Q: The target is a cellulose binding domain-containing protein from Arthrobacter.

Target sequence: MAGVPKLDATWGLQSSWWGGHTATLRLTAKEAVRSWSVTYADPNVTRIPTSWGMKCSFIPKTSITCVGADWTTSLKKGQTASVGLQVDGVKPPVKPVLRVTTK

Starting minibinder: MSLEAAQKIFEKFQKQNTKAIKAIQKAAEKNGKGSPKELSELITKVLKNNAKQMEKEMKKLAE

Structure prediction before any mutation:
């Protein structure tokens, strides 16, 4: 039986244009979190030009992984934070399922 | 640092980004669309400039 995750994360589309988009991750810490990582599928990703509040990497046309940085490196119990990224790709993912890891 | 205050700073940054992206898209429509790569590079440059102010505000909050 999987444990209850210490961090809830949601993905939202912020803006989109021809060949790219920006997206937001909204995080809510259910317990204190010293570090976090979020991975989700993006079948169209070709580049991540920049991100804010987190550092992101990708596997082309496959997935995006982001880890906490800057003001979101750690989170206290009950705290909510927002972070974002810019993604190149022919179209953004639709309500991607987020895989969350915490320490 | 107050995460609530940081979230307000980030939300202001996001609104600025949305406005800038909309303006860039509108200008591209008037002048003919550039390539996806050219559009991405222009948007990245503008968003990185917006992010400098947001990061400065975040640093002040942490002090």
């Amino acid at each position: 039986m999987a444990g209850v995750p210490k961090l809830d994360a949601t993905w939202g589309l912020q803006s989109s244009w021809w060949g790219g988009h920006t997206a937001t991750l909204r995080l809510t810490a259910k317990e204190a979190v010293r570090s976090w990582s979020v991975t989700y599928a993006d079948p169209n990703v070709t580049r991540i030009p920049t991100s804010w509040g987190m550092k992101c990497s990708f596997i082309p046309k496959t997935s995006i992984t982001c880890v906490g940085a800057d003001w979101t490196t750690s989170l206290k119990k009950g705290q909510t934070a927002s972070v974002g990224l810019q993604v190149d790709g022919v179209k953004p993912p639709v309500k991607p399922v987020l895989r969350v890891t915490t320490k | 640092m107050s995460l609530e205050a940081a979230q307000k700073i980030f939300e202001k940054f996001q609104k600025q980004n949305t406005k800038a992206i909309k303006a860039i898209q509108k200008a591209a429509e008037k002048n003919g669309k550039g390539s996806p790569k050219e559009l991405s590079e222009l948007i990245t440059k503008v968003l990185k400039n917006n992010a400098k102010q947001m990061e400065k505000e975040m640093k002040k909050l942490a002090e």

All structures and binding outcomes here are computed predictions, not measurements.

Round one makes the binder mutations Phe10Met and Leu39Tyr. Phe10, in the first helix, rests against the target's Trp71, Ser82 and Val83, and Leu39, in the second, against its Trp17. What happens?

A: The modelled interaction gets weaker, so the starting design remains the current lead. Met10 touches the target's Trp71, Ala81 and Ser82, while Tyr39 spans its Trp17 and Trp18. A flexible methionine may fill this site less well than a rigid ring, though either mutation could be responsible.

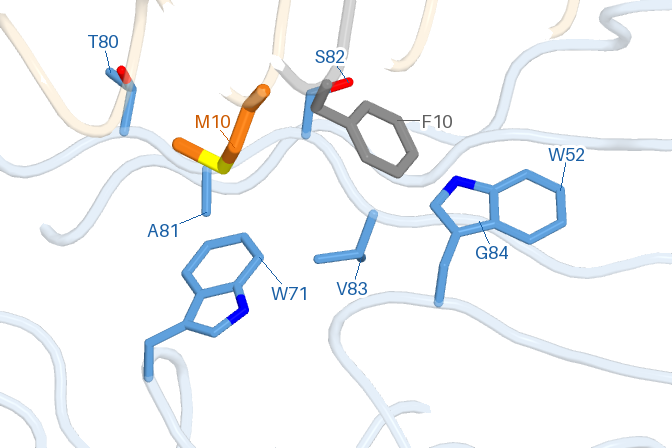
Phe10Met beside Trp71, Ala81, Ser82 and Val83, with the old side chain gray, the new one orange and target residues blue. In every panel, a dashed line is a polar contact in that particular model; a bond that most other predictions lack is treated as absent in the text.

Q: Next come Gln7Glu and Met54Phe. Gln7, in the first helix, only grazes the target's Arg26 and Thr80 to Ser82. Met54, in the second, lies against its Trp52 and Trp71.

A: The pair is expected to enhance affinity and becomes the current lead. Phe54 meets the same tryptophans, plausibly giving their flat rings a better partner. Glu7 makes little contact, although its charge may suit the target's Arg26.

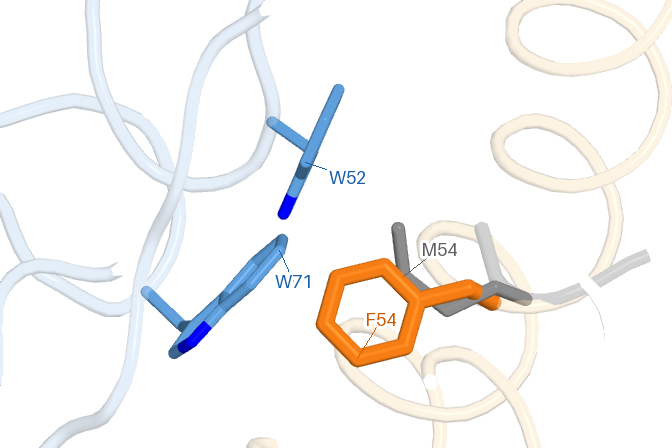
Met54Phe with the target's Trp52 and Trp71.

Q: What about Glu11Asp with Ser40His? Glu11 has no stable contact, while Ser40, in the second helix, hydrogen-bonds to the target's Asp88 and, through a backbone bond, to Gln86.

A: Predicted affinity falls sharply, and both are dropped. His40 hydrogen-bonds to the target's Trp17 and Asp88, but the binder's Leu39 and Leu47 lose tryptophan contacts. The larger ring may disturb neighboring packing, and aspartate, a poorer helix former, could add to the cost.

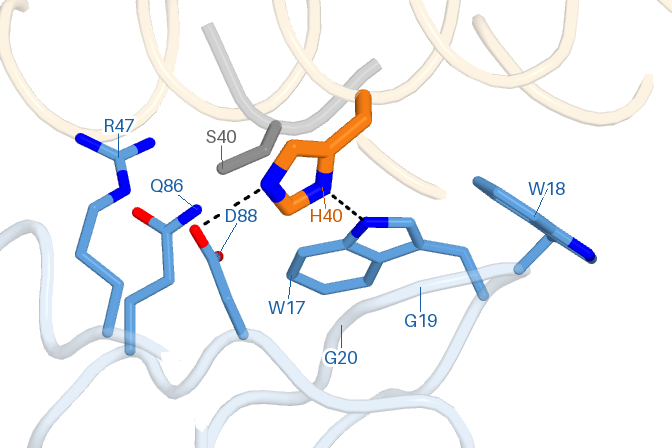
Ser40His among the target's Trp17, Gln86 and Asp88.

Q: Round four tries Gln25Ile and Leu47Phe. Gln25, in the first helix, touches the target's Trp17 and hydrogen-bonds to its Ser16 backbone. Leu47, in the second, sits against its Trp52 and Gln86.

A: This is expected to hurt, so the current lead stays. The binder adopts a different pose, in which neither new residue holds a contact. Isoleucine cannot make the side-chain hydrogen bond, and phenylalanine may be too bulky for the original fit.

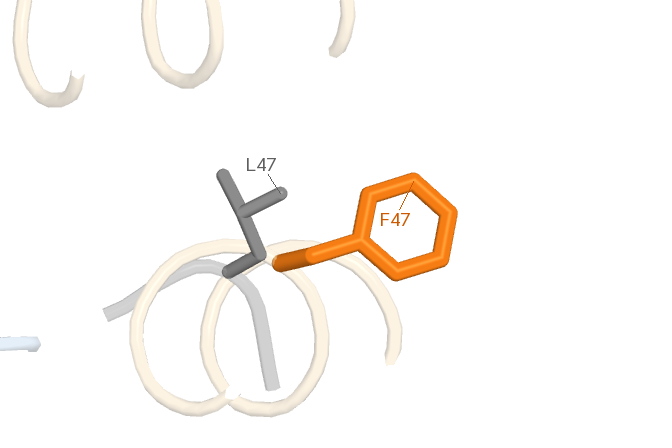
Leu47Phe with the old binder laid onto the new pose, and no target residue near enough to draw.

Q: And Leu47Phe with Ile43Tyr? Leu47 meets the target's Trp52 and Gln86, and Ile43, one turn away, leans on its Trp17.

A: The modelled interaction gets much weaker, and neither is kept. Tyr43 stays on the target's Trp17, while Phe47 leaves Trp52 to touch Trp17, Thr22 and Gln86. The binder's Gln25 and Leu39 lose Trp17, suggesting that the added rings crowd out other packing.

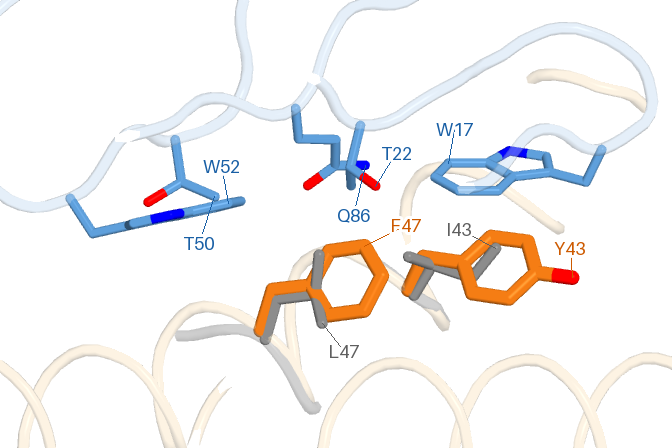
Leu47Phe and Ile43Tyr with the target's Trp17, Thr22, Trp52 and Gln86.

Q: Leu3Ala and Ala62Arg lie near the binder's two ends. Leu3 contacts the target's Gln79, and Ala62 just brushes its Trp71. How do they fare?

A: Predicted affinity is about the same, and the current lead is retained. Ala3 only skims the target's Thr80, while Arg62 reaches Trp71. These positions may matter little, or their effects may cancel.

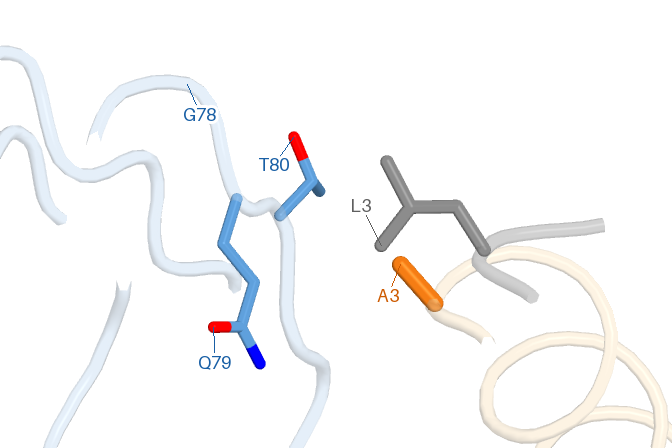
Leu3Ala near the target's Gly78, Gln79 and Thr80.

Q: Round seven combines Leu39Ala with Phe54Met. Leu39 covers the target's Trp17, and Phe54 meets its Trp52 and Trp71.

A: They are expected to reduce affinity and are discarded. Ala39 touches the target's Trp18 instead, and the binder's Ser40 loses its hydrogen bonds. Met54 keeps both tryptophans. The result fits a preference for phenylalanine at 54, but shrinking residue 39 could also explain it.

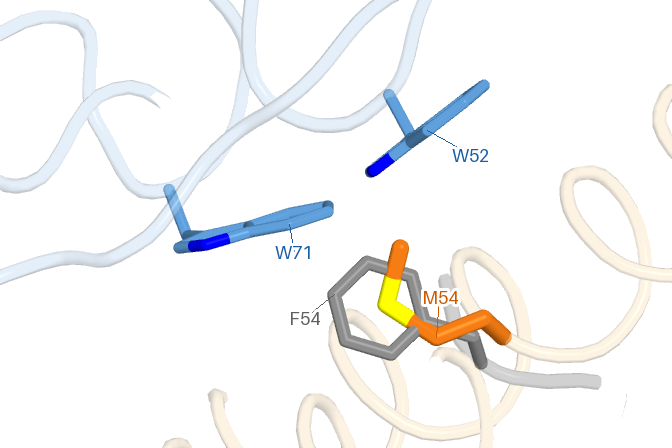
Phe54Met with the target's Trp52 and Trp71.

Q: How about Leu39Val and Glu55Asn? Leu39 rests on the target's Trp17. Glu55, in the second helix, lies against its Trp71, close to the like-charged Asp70.

A: The modelled interaction is essentially unchanged, so the current lead holds. Val39 hardly reaches Trp17, while Asn55 hydrogen-bonds to the target's Trp71 and Gly53 backbone. Those bonds and relief from repulsion may offset the lost packing.

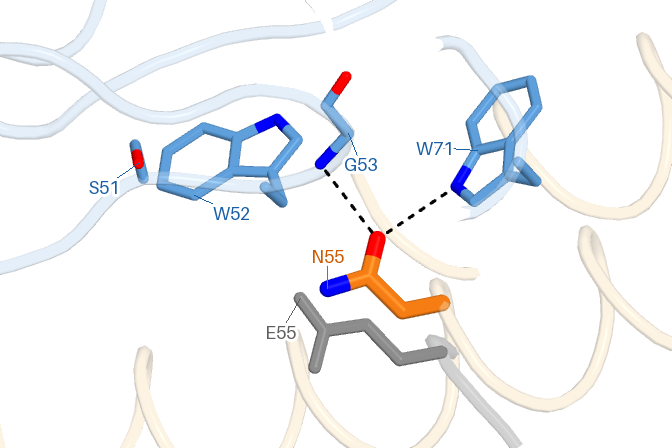
Glu55Asn beside the target's Trp52, Gly53 and Trp71.

Q: Then come Leu39Asp and Lys48Glu. Leu39 contacts the target's Trp17, and Lys48, further along that helix, its Thr50.

A: These are expected to hurt badly and are not adopted. Asp39 makes only glancing contact with the target's Trp17 and Trp18, while Glu48 still touches Thr50. A short, charged side chain is probably a poor substitute for leucine beside tryptophan rings, though the charge reversal at 48 may contribute.

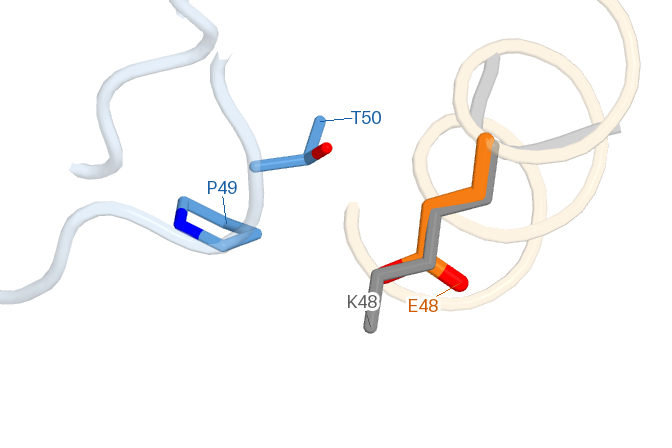
Lys48Glu next to the target's Pro49 and Thr50.

Q: Round ten brings Phe13Tyr and Leu39Phe. Phe13, in the first helix, packs against the target's Trp52, and Leu39 against its Trp17.

A: Little change in affinity is predicted, leaving the current lead in place. Tyr13 has no lasting contact, whereas Phe39 spans the target's Trp17 and Trp18. A gain at one site may balance a loss at the other.

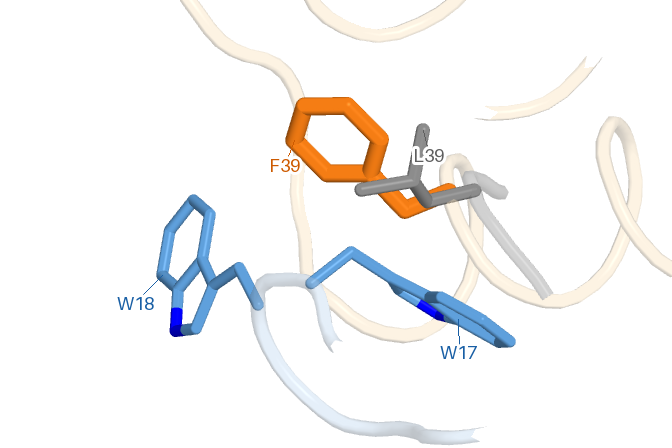
Leu39Phe with the target's Trp17 and Trp18.

Q: What of Thr18Asp and Lys48Ile? Thr18, in the first helix, hydrogen-bonds to the target's Gln14, and Lys48 lies against its Thr50.

A: They are expected to help, and this becomes the current lead, with Glu7 and Phe54 carried along. Asp18 hydrogen-bonds to the target's Gln14 and Ser15, and Ile48 keeps Thr50. The binder's Ala51 and Glu55 also settle against the target's Trp52. A carboxylate probably suits those polar donors, and isoleucine the threonine's methyl group, but their contributions cannot be separated.

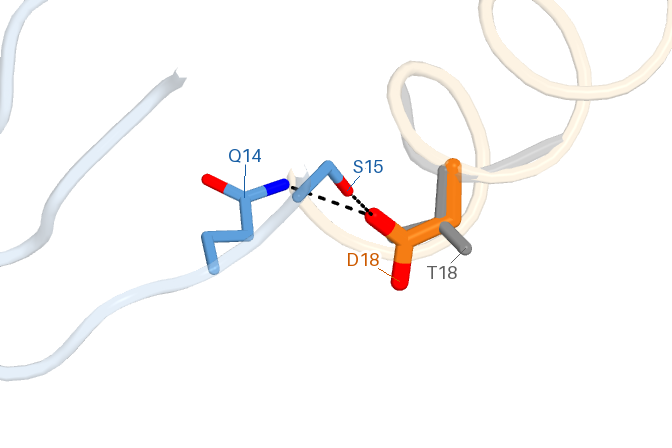
Thr18Asp with the target's Gln14 and Ser15.

Q: Round twelve pairs Glu11Asp with Glu55Gln. Glu11 has no stable partner. Glu55 now touches the target's Trp52 and Trp71 and hydrogen-bonds to its Gly53 backbone, still near Asp70.

A: The modelled interaction weakens, so both are set aside. Asp11 finds no partner either, Gln55 retains only Trp71, and the binder's Ala51 loses the target's Trp52. These losses may outweigh any relief from repulsion, though Asp11 could share the blame.

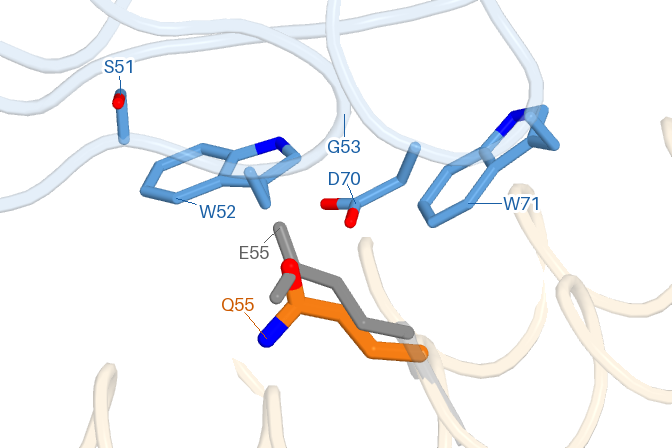
Glu55Gln among the target's Trp52, Gly53, Asp70 and Trp71.

Q: And Glu55Gln with Ser40His? Glu55 has those same contacts, and Ser40 now hydrogen-bonds to the target's Arg47 and Asp88.

A: This is expected to reduce affinity, and the current lead stands. Gln55 only grazes the target. His40 hydrogen-bonds to the target's Trp17 and Asp88 and presses on Trp18 and Gly19, but the binder's Gln25 and Leu39 lose Trp17. As before, histidine seems to gain contacts at its neighbors' expense.

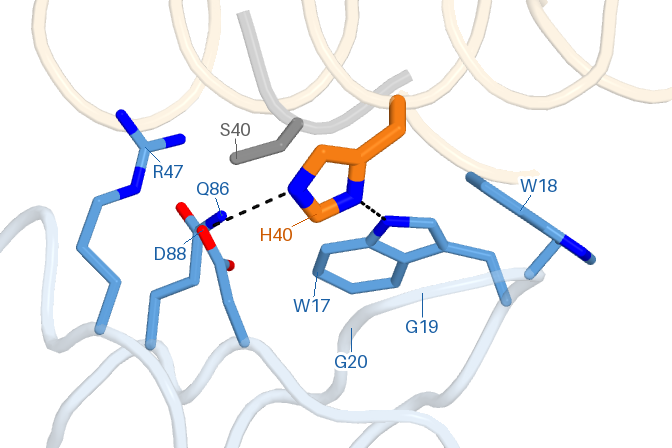
Ser40His beside the target's Trp17, Trp18, Arg47 and Asp88.

Q: Next are Gln25Glu and Lys37Glu. Gln25 leans on the target's Trp17, while Lys37, early in the second helix, has no stable contact.

A: The pair is expected to hurt and is left behind. Glu25 still touches Trp17, and Glu37 remains without a partner. The contacts do not explain the decline.

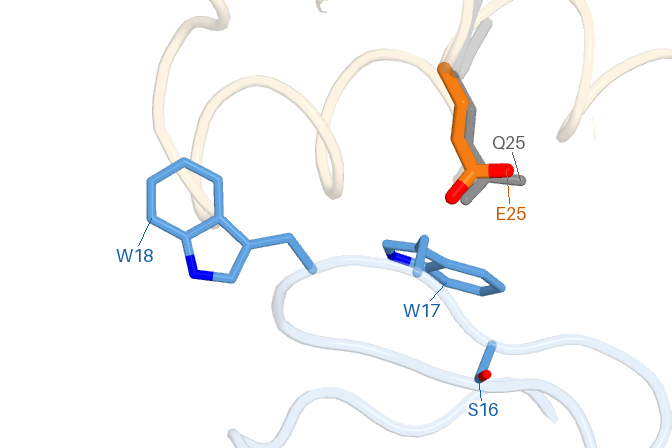
Gln25Glu near the target's Ser16, Trp17 and Trp18.

Q: Round fifteen makes Ile21Leu and Lys59Arg. Ile21, in the first helix, rests on the target's Trp17. Lys59, late in the second, lies against its Asp70 and Trp71, forming a salt bridge with Asp70.

A: Predicted affinity drops, so the current lead is unchanged. Leu21 still meets Trp17, and Arg59 keeps the salt bridge but loses the packing. Lysine's flexible chain may fit better here, or isoleucine's shape may matter at 21.

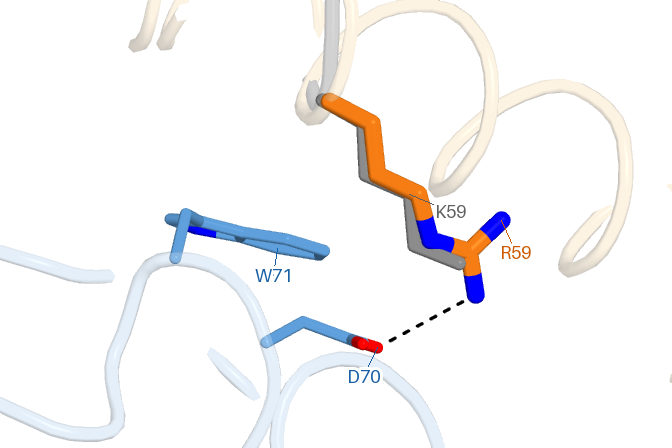
Lys59Arg with the target's Asp70 and Trp71.

Q: What about Glu7Asn and Ile21Thr? Glu7 now forms a salt bridge with the target's Arg26, and Ile21 contacts its Trp17.

A: The modelled interaction becomes far weaker, and neither is kept. Asn7 trades the salt bridge for hydrogen bonds to the target's backbone at Thr80 and Ser82. Thr21 still touches Trp17 but offers less hydrophobic surface. Either change could account for the loss.

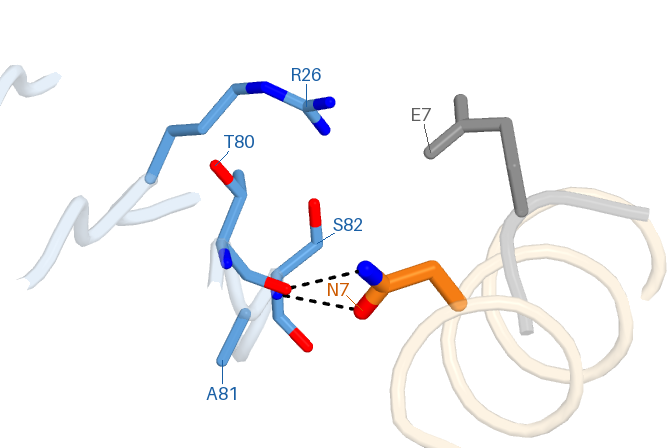
Glu7Asn with the target's Arg26, Thr80 and Ser82.

Q: Which design is best overall?

A: The round eleven design, carrying Gln7Glu, Thr18Asp, Lys48Ile and Met54Phe. It is predicted to bind far better than the start, with a confidently modelled interface.

Final sequence: MSLEAAEKIFEKFQKQNDKAIKAIQKAAEKNGKGSPKELSELITKVLINNAKQFEKEMKKLAE

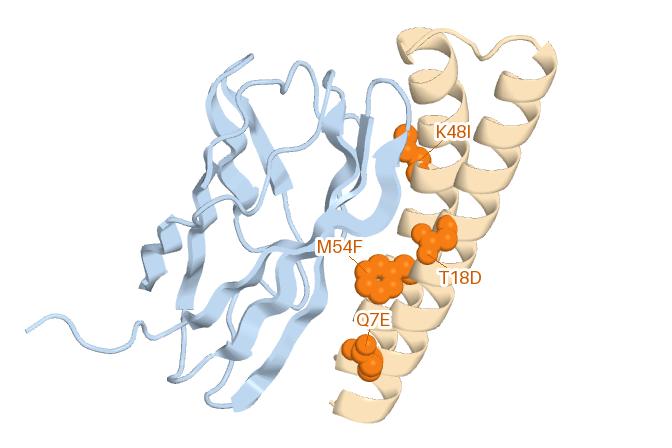
The final complex, with the target pale blue, the binder pale orange and side chains that differ from the start as orange spheres.

Q: What does this target want from a binder?

A: The predictions favor close hydrophobic packing on its tryptophans. The binder's Ile21, Leu39, Ile43 and neutral Gln25 cover the target's Trp17, while Phe13, Leu47, Ala51, Phe54 and Met58 cover its Trp52 and Trp71. The binder's Phe10 rests on the target's Thr24 and Ser82, and Ile48 on its Thr50.

Around these, the predictions favor matched polar partners: binder Glu7 for target Arg26, Asp18 for Gln14 and Ser15, a small Ser40 for Arg47 and Asp88, and Lys59 for Asp70. The binder's Glu55 appears worth keeping despite the nearby like charge.

Because mutations come in pairs, single-position advice is tentative. Binder position 39 seems to tolerate valine or phenylalanine, but the predictions argue against aspartate there or at 11, threonine at 21, glutamine at 55, and bulky rings at 40, 43 and 47.